User: The target is acylphosphatase from Marinobacter nauticus: MTINRWHLLVSGKVQGVYYRASTEQKARELGLTGWVRNLPDGRVEIVAEGEPLQLKALHEWCHEGPERAVVDEVAAQELPATQEFTDFRTTH

The starting design is a 74-residue minibinder: GPLTEEEEKMIREMVEDIIDSFEVRGDAELLKSSRDGITIKFKSPEAYEKFREMAREAMPRKHFERLMRHLRVQ

Predicted structure:
Amino acid sequence: MTINRWHLLVSGKVQGVYYRASTEQKARELGLTGWVRNLPDGRVEIVAEGEPLQLKALHEWCHEGPERAVVDEVAAQELPATQEFTDFRTTH
Amino acid sequence: GPLTEEEEKMIREMVEDIIDSFEVRGDAELLKSSRDGITIKFKSPEAYEKFREMAREAMPRKHFERLMRHLRVQ
Repeated sequence: MTINRWHLLVSGKVQGVYYRASTEQKARELGLTGWVRNLPDGRVEIVAEGEPLQLKALHEWCHEGPERAVVDEVAAQELPATQEFTDFRTTH
Repeated sequence: GPLTEEEEKMIREMVEDIIDSFEVRGDAELLKSSRDGITIKFKSPEAYEKFREMAREAMPRKHFERLMRHLRVQ
């Protein structure tokens, strides 16, 4: 029914631990579109669009991440959806 | 012996992820990945040591050991 957009910033030991690839896999399983990337400050940035329940599930998963990640914080902000994405992918 | 196809894919993906972290980005380059070996160019001995530390922490022990046995440093 409703398509939402969330912007997530993930802090911790999250680069070089397969976080982006794991996020991509999880988002596809949930039917979400968008992207994930590494930031220069060591965080991981995610933009995801889809149904609110699926976005909540992604947000909850982000606190766990893949086995070797150590997640300190997941900051989330809801934004107006643009519906510009057709897939979910890792970017720069 | 050589890596299995599945081992090579997993190791390559993990190596690429480490190299694209901001701690390593620009200091290492994956030149070749195949079942016969993995070739990485490092800008310095320090870049190699940082990569090795990160790989040890990020990879399952078995995959890390297989990487190190098949790694060619340029």

How does it sit on the target?

Advisor: Its first helix lies along the target loop from Gln15 to Tyr18. Binder Glu13 meets target Tyr18, Asp17 hydrogen-bonds to that loop's backbone, and Asp17 and Asp20 form salt bridges with target Arg20. Just past the helix, binder Ser21 and Phe22 contact target Gln15. From the second helix, Glu57 pairs with target Lys13 and Ala58 rests against target Val17. All structures and binding outcomes here are computed, not measured.

User: Binder Met14, in the first helix, only grazes target Tyr18. Is it correct that Met14→Trp outperforms the starting design?

Advisor: Correct; it is predicted to bind better. Trp14 packs against target Val17 and Tyr18, and binder Met10 now reaches Tyr18 too. The broad indole probably covers a hydrophobic patch that methionine leaves exposed. This variant becomes the parent, the design that further replacements build on.

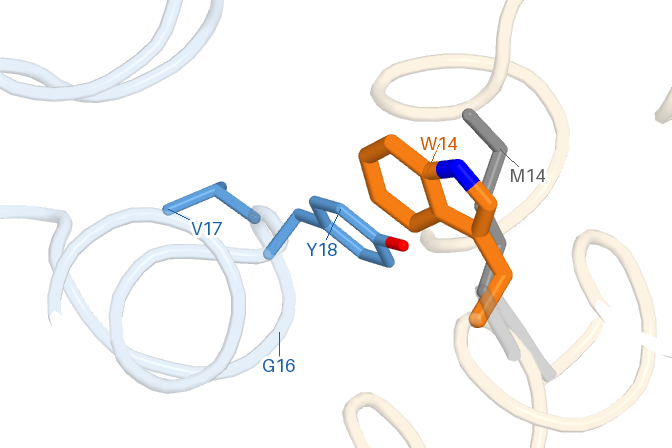
Met14→Trp beside target Gly16, Val17 and Tyr18, with the old side chain gray, the new one orange and target residues blue. The close-ups each come from a single predicted structure, whose polar contacts are dashed; only those that persist from model to model count as bonds in the text.

User: Binder Asp17 hydrogen-bonds to the backbone of target Gly16, Val17 and Tyr18 and pairs with Arg20. Should I order Asp17→Ala: better or worse than the parent?

Advisor: Far worse, by prediction, with no reliable placement on the target. Alanine has neither the hydrogen-bond acceptors nor the charge, which suggests the carboxylate anchors the complex.

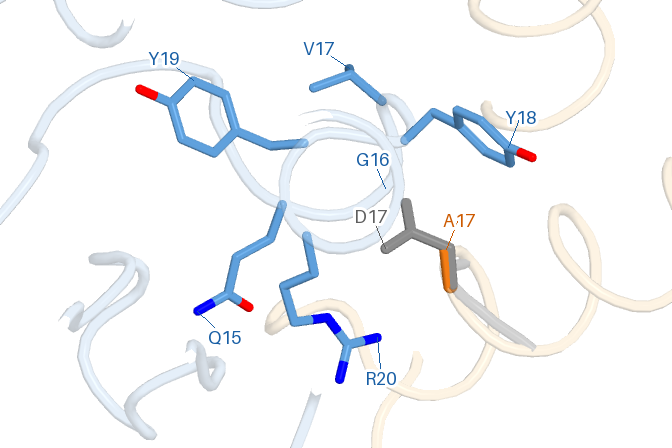
Asp17→Ala, laid onto the parent's pose, with target Gln15 through Arg20.

User: Binder Phe22 lies against target Gln15 and Gly42, with a backbone hydrogen bond to Gln15. What is the net effect of Phe22→Met?

Advisor: A large predicted loss, leaving the binding geometry uncertain. Methionine could make the same backbone bond, so the flat, rigid ring is probably what is missed.

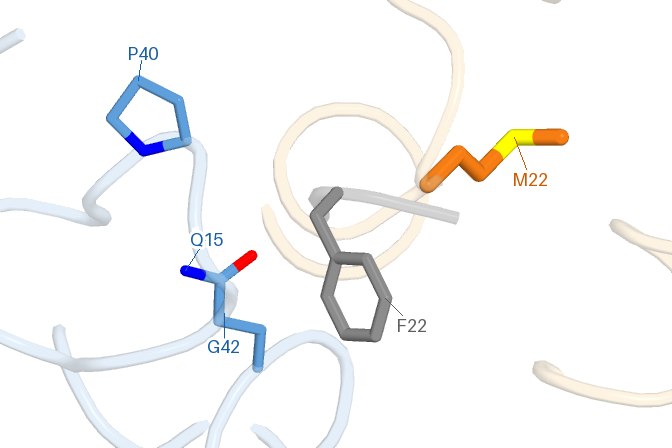
Phe22→Met, overlaid on the parent's pose, near target Gln15, Pro40 and Gly42.

User: I only have budget for improvements. Does Asp17→Arg, at the binder residue holding the target's loop backbone and Arg20, qualify?

Advisor: It doesn't; predicted binding falls sharply, and no convincing complex emerges. Arginine would bring positive charge to a site that appears suited to an anion.

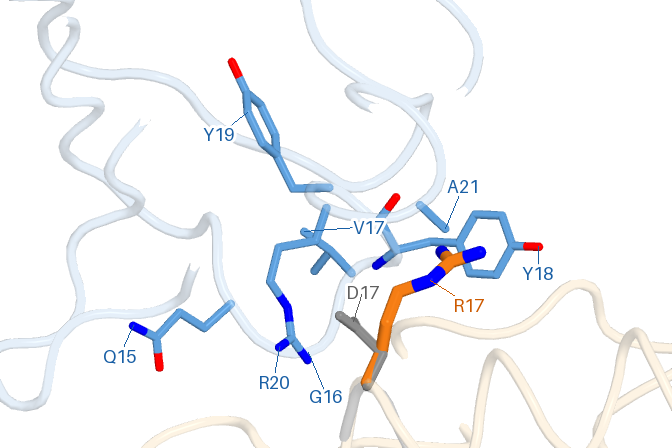
Asp17→Arg, placed on the parent's pose, with target Gln15 through Ala21.

User: Binder Ala58 only brushes target Gly16, Val17 and Arg68. How would Ala58→Thr fare?

Advisor: Likely worse than the parent. Thr58 hydrogen-bonds to the backbone of target Gly16, packs against Val17 and makes a backbone hydrogen bond with Arg68. Binder Phe22 loses its packing on target Gln15, which may offset those gains, but the contacts give no clear explanation.

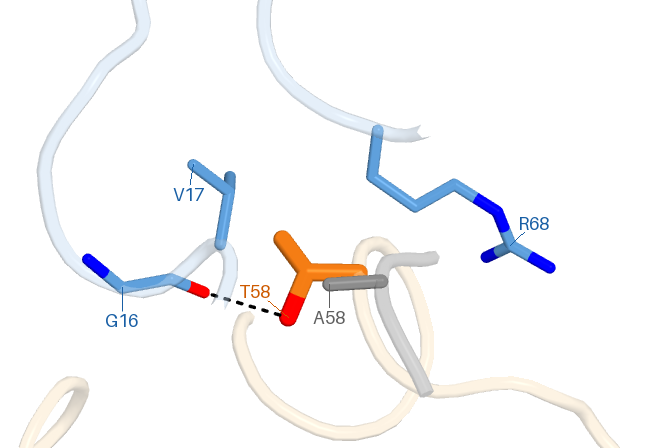
Ala58→Thr near target Gly16, Val17 and Arg68.

User: Binder Ile18, in the first helix, rests on target Gly16. Is it correct that Ile18→Tyr beats the parent?

Advisor: Incorrect; it is predicted to do far worse, without a dependable pose. A bulky phenol may not fit so close to the target's backbone.

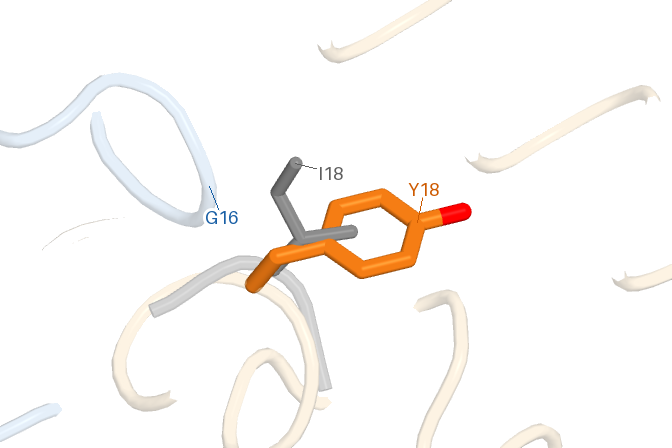
Ile18→Tyr beside target Gly16.

User: Besides its polar bonds, binder Asp17 packs against target Gly16. If I order Asp17→Phe, should I expect better or worse binding?

Advisor: Much worse; the prediction finds no trustworthy arrangement. A ring offers packing surface but presumably cannot make up for the lost hydrogen bonds and salt bridge.

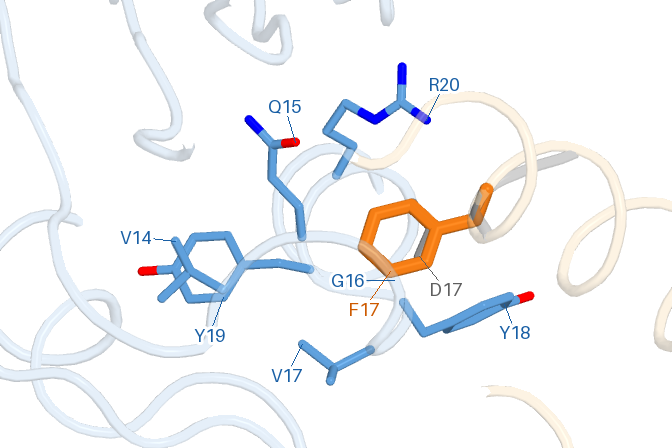
Asp17→Phe, superimposed on the parent's pose, with target Val14 through Arg20.

User: Binder Glu13 both hydrogen-bonds to and packs against target Tyr18. What is the net effect of Glu13→Met?

Advisor: A net loss in predicted binding. Met13 keeps the packing but drops the hydrogen bond, and binder Met10 loses touch with Tyr18. That tyrosine seems to want a polar partner as well as hydrophobic cover.

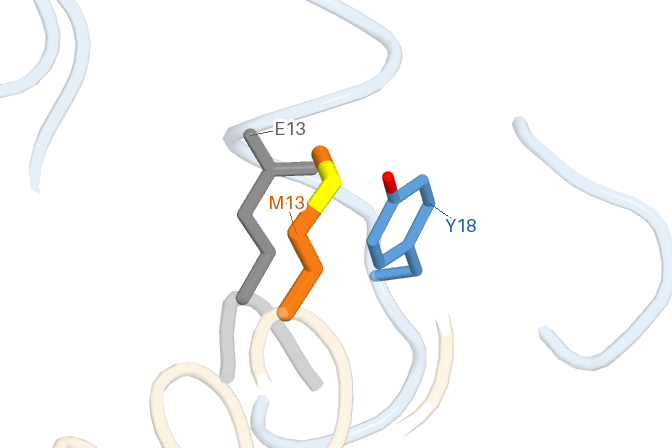
Glu13→Met beside target Tyr18.

User: In the parent, binder Glu57 makes only glancing contact with target Arg68. Does Glu57→Gln earn a place in my budget?

Advisor: It doesn't; computed binding drops steeply and the placement becomes unreliable. So faint a contact hardly explains that. The negative charge may matter near target Lys13, its partner in the starting design.

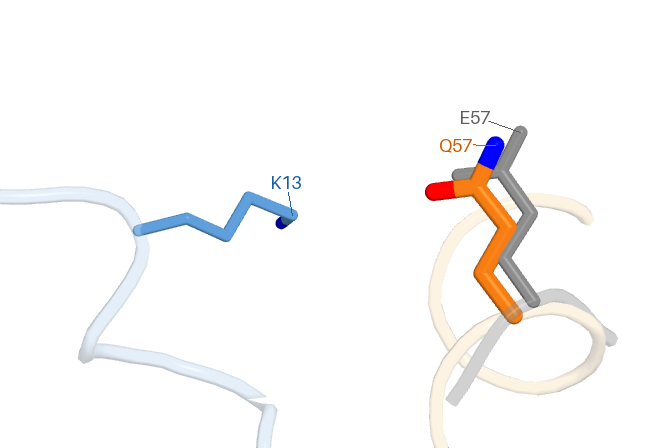
Glu57→Gln, laid onto the parent's pose, near target Lys13.

User: Binder Ser21, in the loop after the first helix, touches target Gln15. Were it to become Ser21→Asp, how would the design fare?

Advisor: Likely far worse, with no well-defined complex. Another carboxylate beside binder Asp17 and Asp20 might cause repulsion or be costly to shield from water.

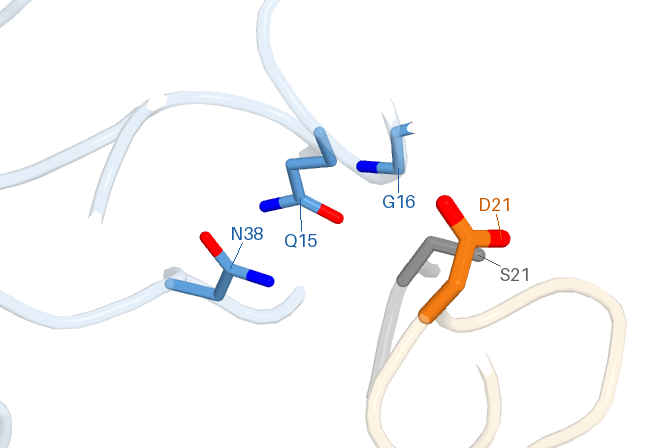
Ser21→Asp near target Gln15, Gly16 and Asn38.

User: Binder Asp20 packs and forms a salt bridge with target Arg20, and has a backbone hydrogen bond with Asn38. Is it correct that Asp20→Leu outperforms the parent?

Advisor: Incorrect; it is predicted to underperform badly, and its position on the target is unresolved. Leucine cannot pair with the arginine's charge, which is the probable cost.

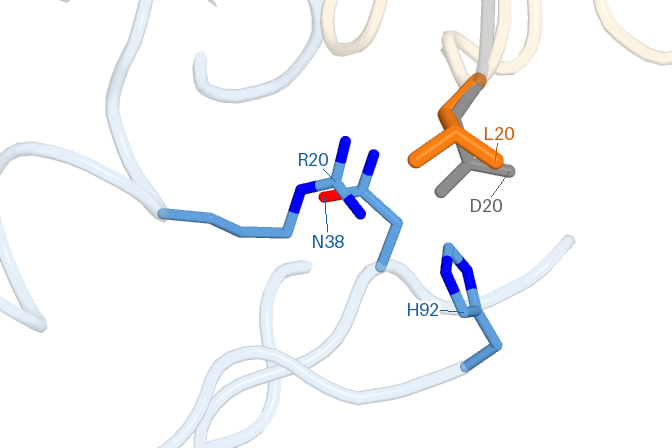
Asp20→Leu, overlaid on the parent's pose, with target Arg20, Asn38 and His92.

User: I'm weighing an order for Ser21→His, again where the binder's serine meets target Gln15. Better or worse?

Advisor: Better; predicted binding improves. His21 still packs against Gln15, while binder Glu13 gains contact with target Ala21, Glu16 with Arg20, and Phe22 with Pro40. A larger, mostly uncharged side chain may seat the interface more snugly. This is the new parent, carrying Met14→Trp + Ser21→His.

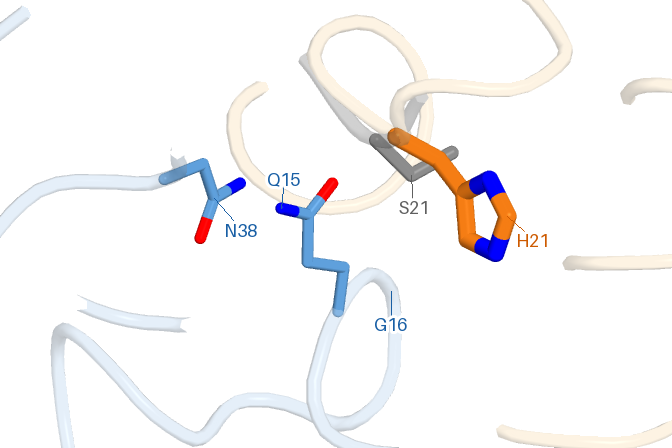
Ser21→His near target Gln15, Gly16 and Asn38.

User: Binder Asp17 now hydrogen-bonds to target Asn38 as well as holding the loop backbone and Arg20. What is the net effect of Asp17→Asn?

Advisor: A large computed loss, with no credible docking. Asparagine nearly preserves the shape but removes the charge and swaps an acceptor for a donor. Together with alanine, arginine and phenylalanine, it points to a need for the carboxylate itself.

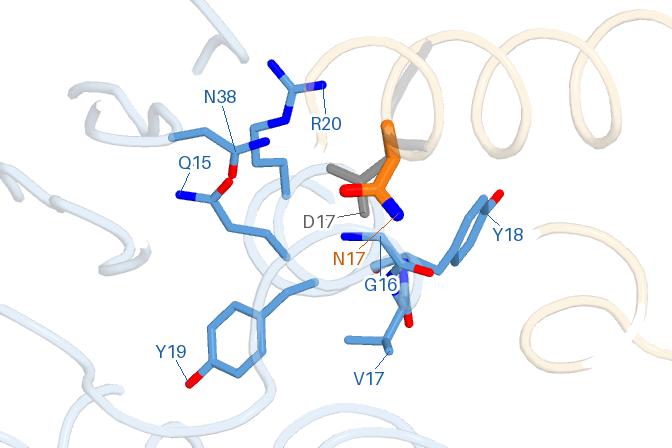
Asp17→Asn, placed on the parent's pose, with target Gln15 through Arg20 and Asn38.

User: Binder Asp20 pairs with target Arg20 and hydrogen-bonds to Asn38. Does Asp20→Asn qualify as an improvement?

Advisor: It doesn't; expected binding goes far down, and the pose is in doubt. As with leucine, the salt bridge is impossible, so polarity without charge appears insufficient.

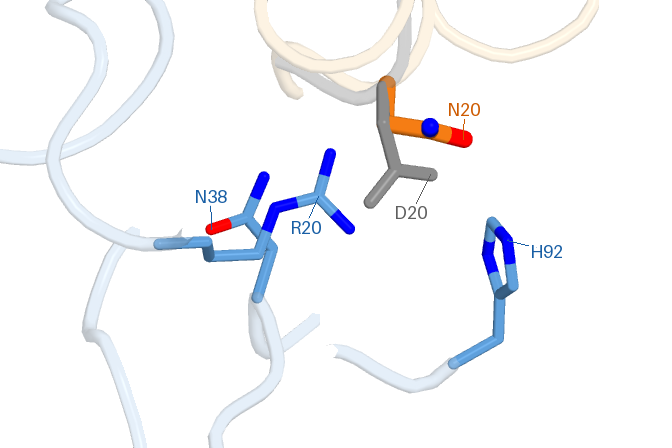
Asp20→Asn, superimposed on the parent's pose, with target Arg20, Asn38 and His92.

User: Binder Glu16, in the first helix, has only a backbone hydrogen bond with target Arg20. How would Glu16→Asp fare?

Advisor: Likely better than the parent. Asp16 keeps that bond, adds a salt bridge to Arg20, and hydrogen-bonds to and packs against target His92, which binder Asp20 now touches too. The shorter side chain probably holds its charge within reach of both partners. The parent becomes Met14→Trp + Glu16→Asp + Ser21→His.

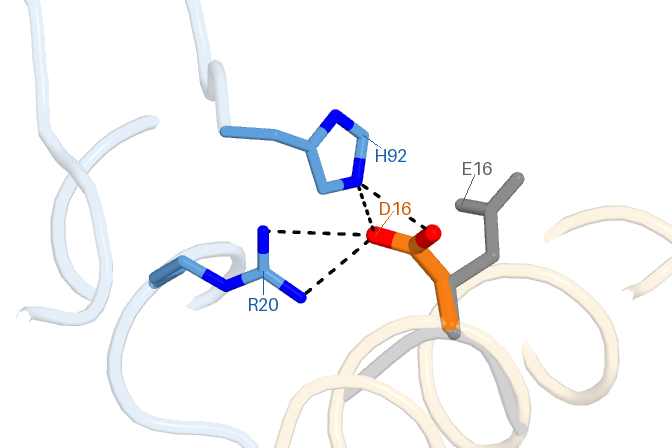
Glu16→Asp beside target Arg20 and His92.

User: Binder Glu13 hydrogen-bonds to target Tyr18 and packs against it and Ala21. Is it correct that Glu13→Leu beats this parent?

Advisor: Incorrect; it is predicted to bind far worse. Leu13 keeps the packing but, like methionine, loses the hydrogen bond, the likely common cause. Binder Asp16 also stops packing against target His92, and Ala58 loses its bond with target Arg68.

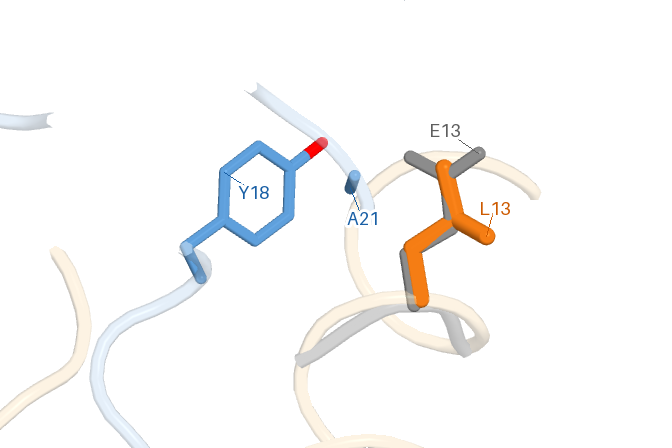
Glu13→Leu beside target Tyr18 and Ala21.

User: Binder Glu57 still only skims target Arg68. Would an order for Glu57→Arg get me better or worse binding?

Advisor: Much worse, as modelled. Arg57 likewise scarcely meets Arg68, yet binder Asp16 loses its salt bridge to target Arg20 and its contacts with His92. Local contacts don't explain this, though both replacements at 57 remove a negative charge near the target's Lys13 and Arg68.

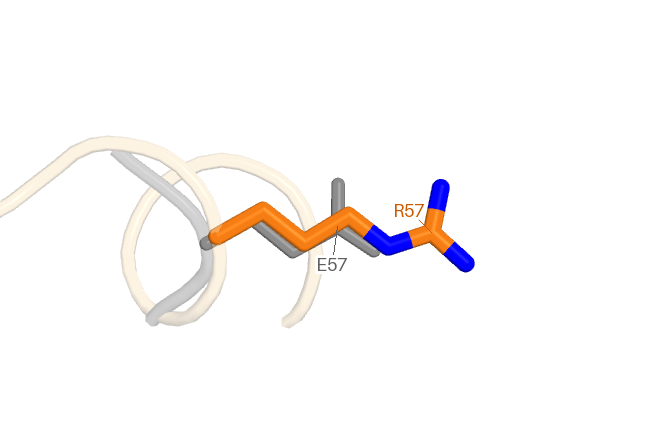
Glu57→Arg, with no target residue close enough to be drawn.

User: Binder Ala58 has a backbone hydrogen bond with target Arg68. What is the net effect of Ala58→Asp?

Advisor: A heavy predicted loss, with no settled binding mode. Despite the basic residues nearby, a short carboxylate may be forced against target Gly16 and Val17 without a good partner.

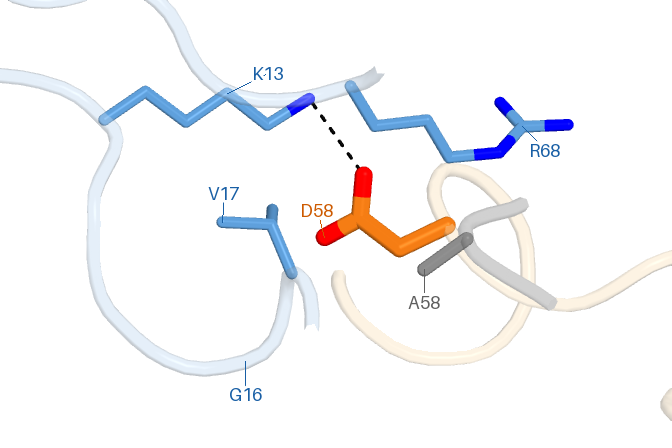
Ala58→Asp near target Lys13, Gly16, Val17 and Arg68.

User: And Ala58→Gln, at that same contact with target Arg68: does it qualify for my budget?

Advisor: It doesn't; predicted binding is about flat. Gln58 only lightly touches target Lys13, Gly16, Val17 and Arg68. Being flexible and neutral, it may avoid the crowding that threonine or aspartate could cause. The parent stays.

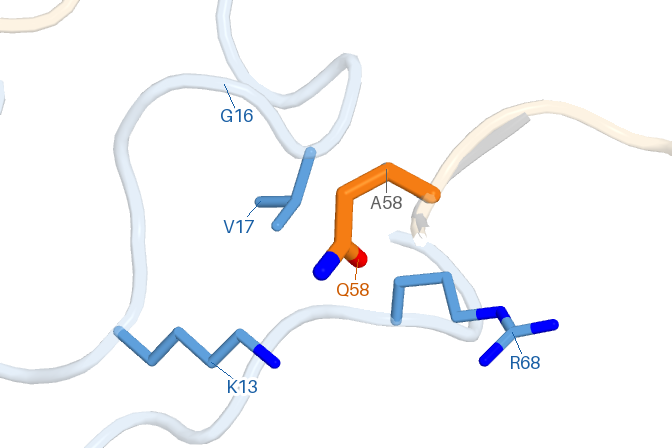
Ala58→Gln near target Lys13, Gly16, Val17 and Arg68.

User: Which design is best overall, and what does this target want?

Advisor: Met14→Trp + Glu16→Asp + Ser21→His has a confidently modelled interface and is predicted to bind far better than the start. Its sequence is: GPLTEEEEKMIREWVDDIIDHFEVRGDAELLKSSRDGITIKFKSPEAYEKFREMAREAMPRKHFERLMRHLRVQ

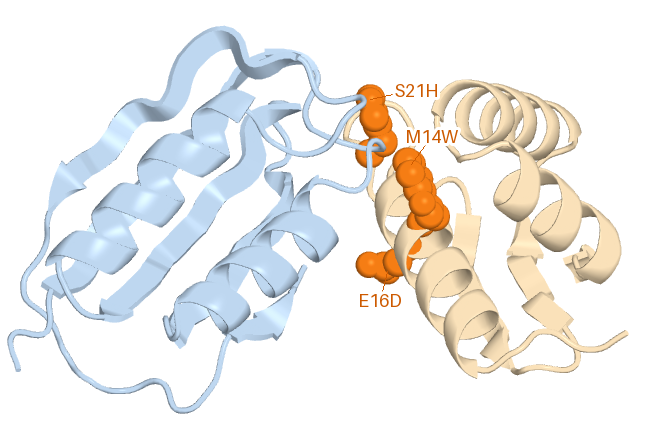
The whole final complex, with the target pale blue, the binder pale orange and the side chains that differ from the start as orange spheres.

The predictions favor an acidic face on the binder's first helix: Asp17 against the backbone of target Gly16 to Tyr18, with Asp16 and Asp20 joining it around target Arg20 and also reaching His92. Around target Val17 and Tyr18, they favor a large aromatic at binder position 14 and a hydrogen-bonding glutamate at 13. Beside target Gln15, they favor histidine at 21 and phenylalanine at 22. On the second helix, they favor keeping Glu57, with alanine or glutamine at 58.

They disfavor removing the charge at binder positions 17, 20 or 57, even with a similar amide, and adding aspartate at 21 or 58. Also best avoided, by prediction, are purely hydrophobic residues at 13, tyrosine at 18, methionine at 22 and threonine at 58.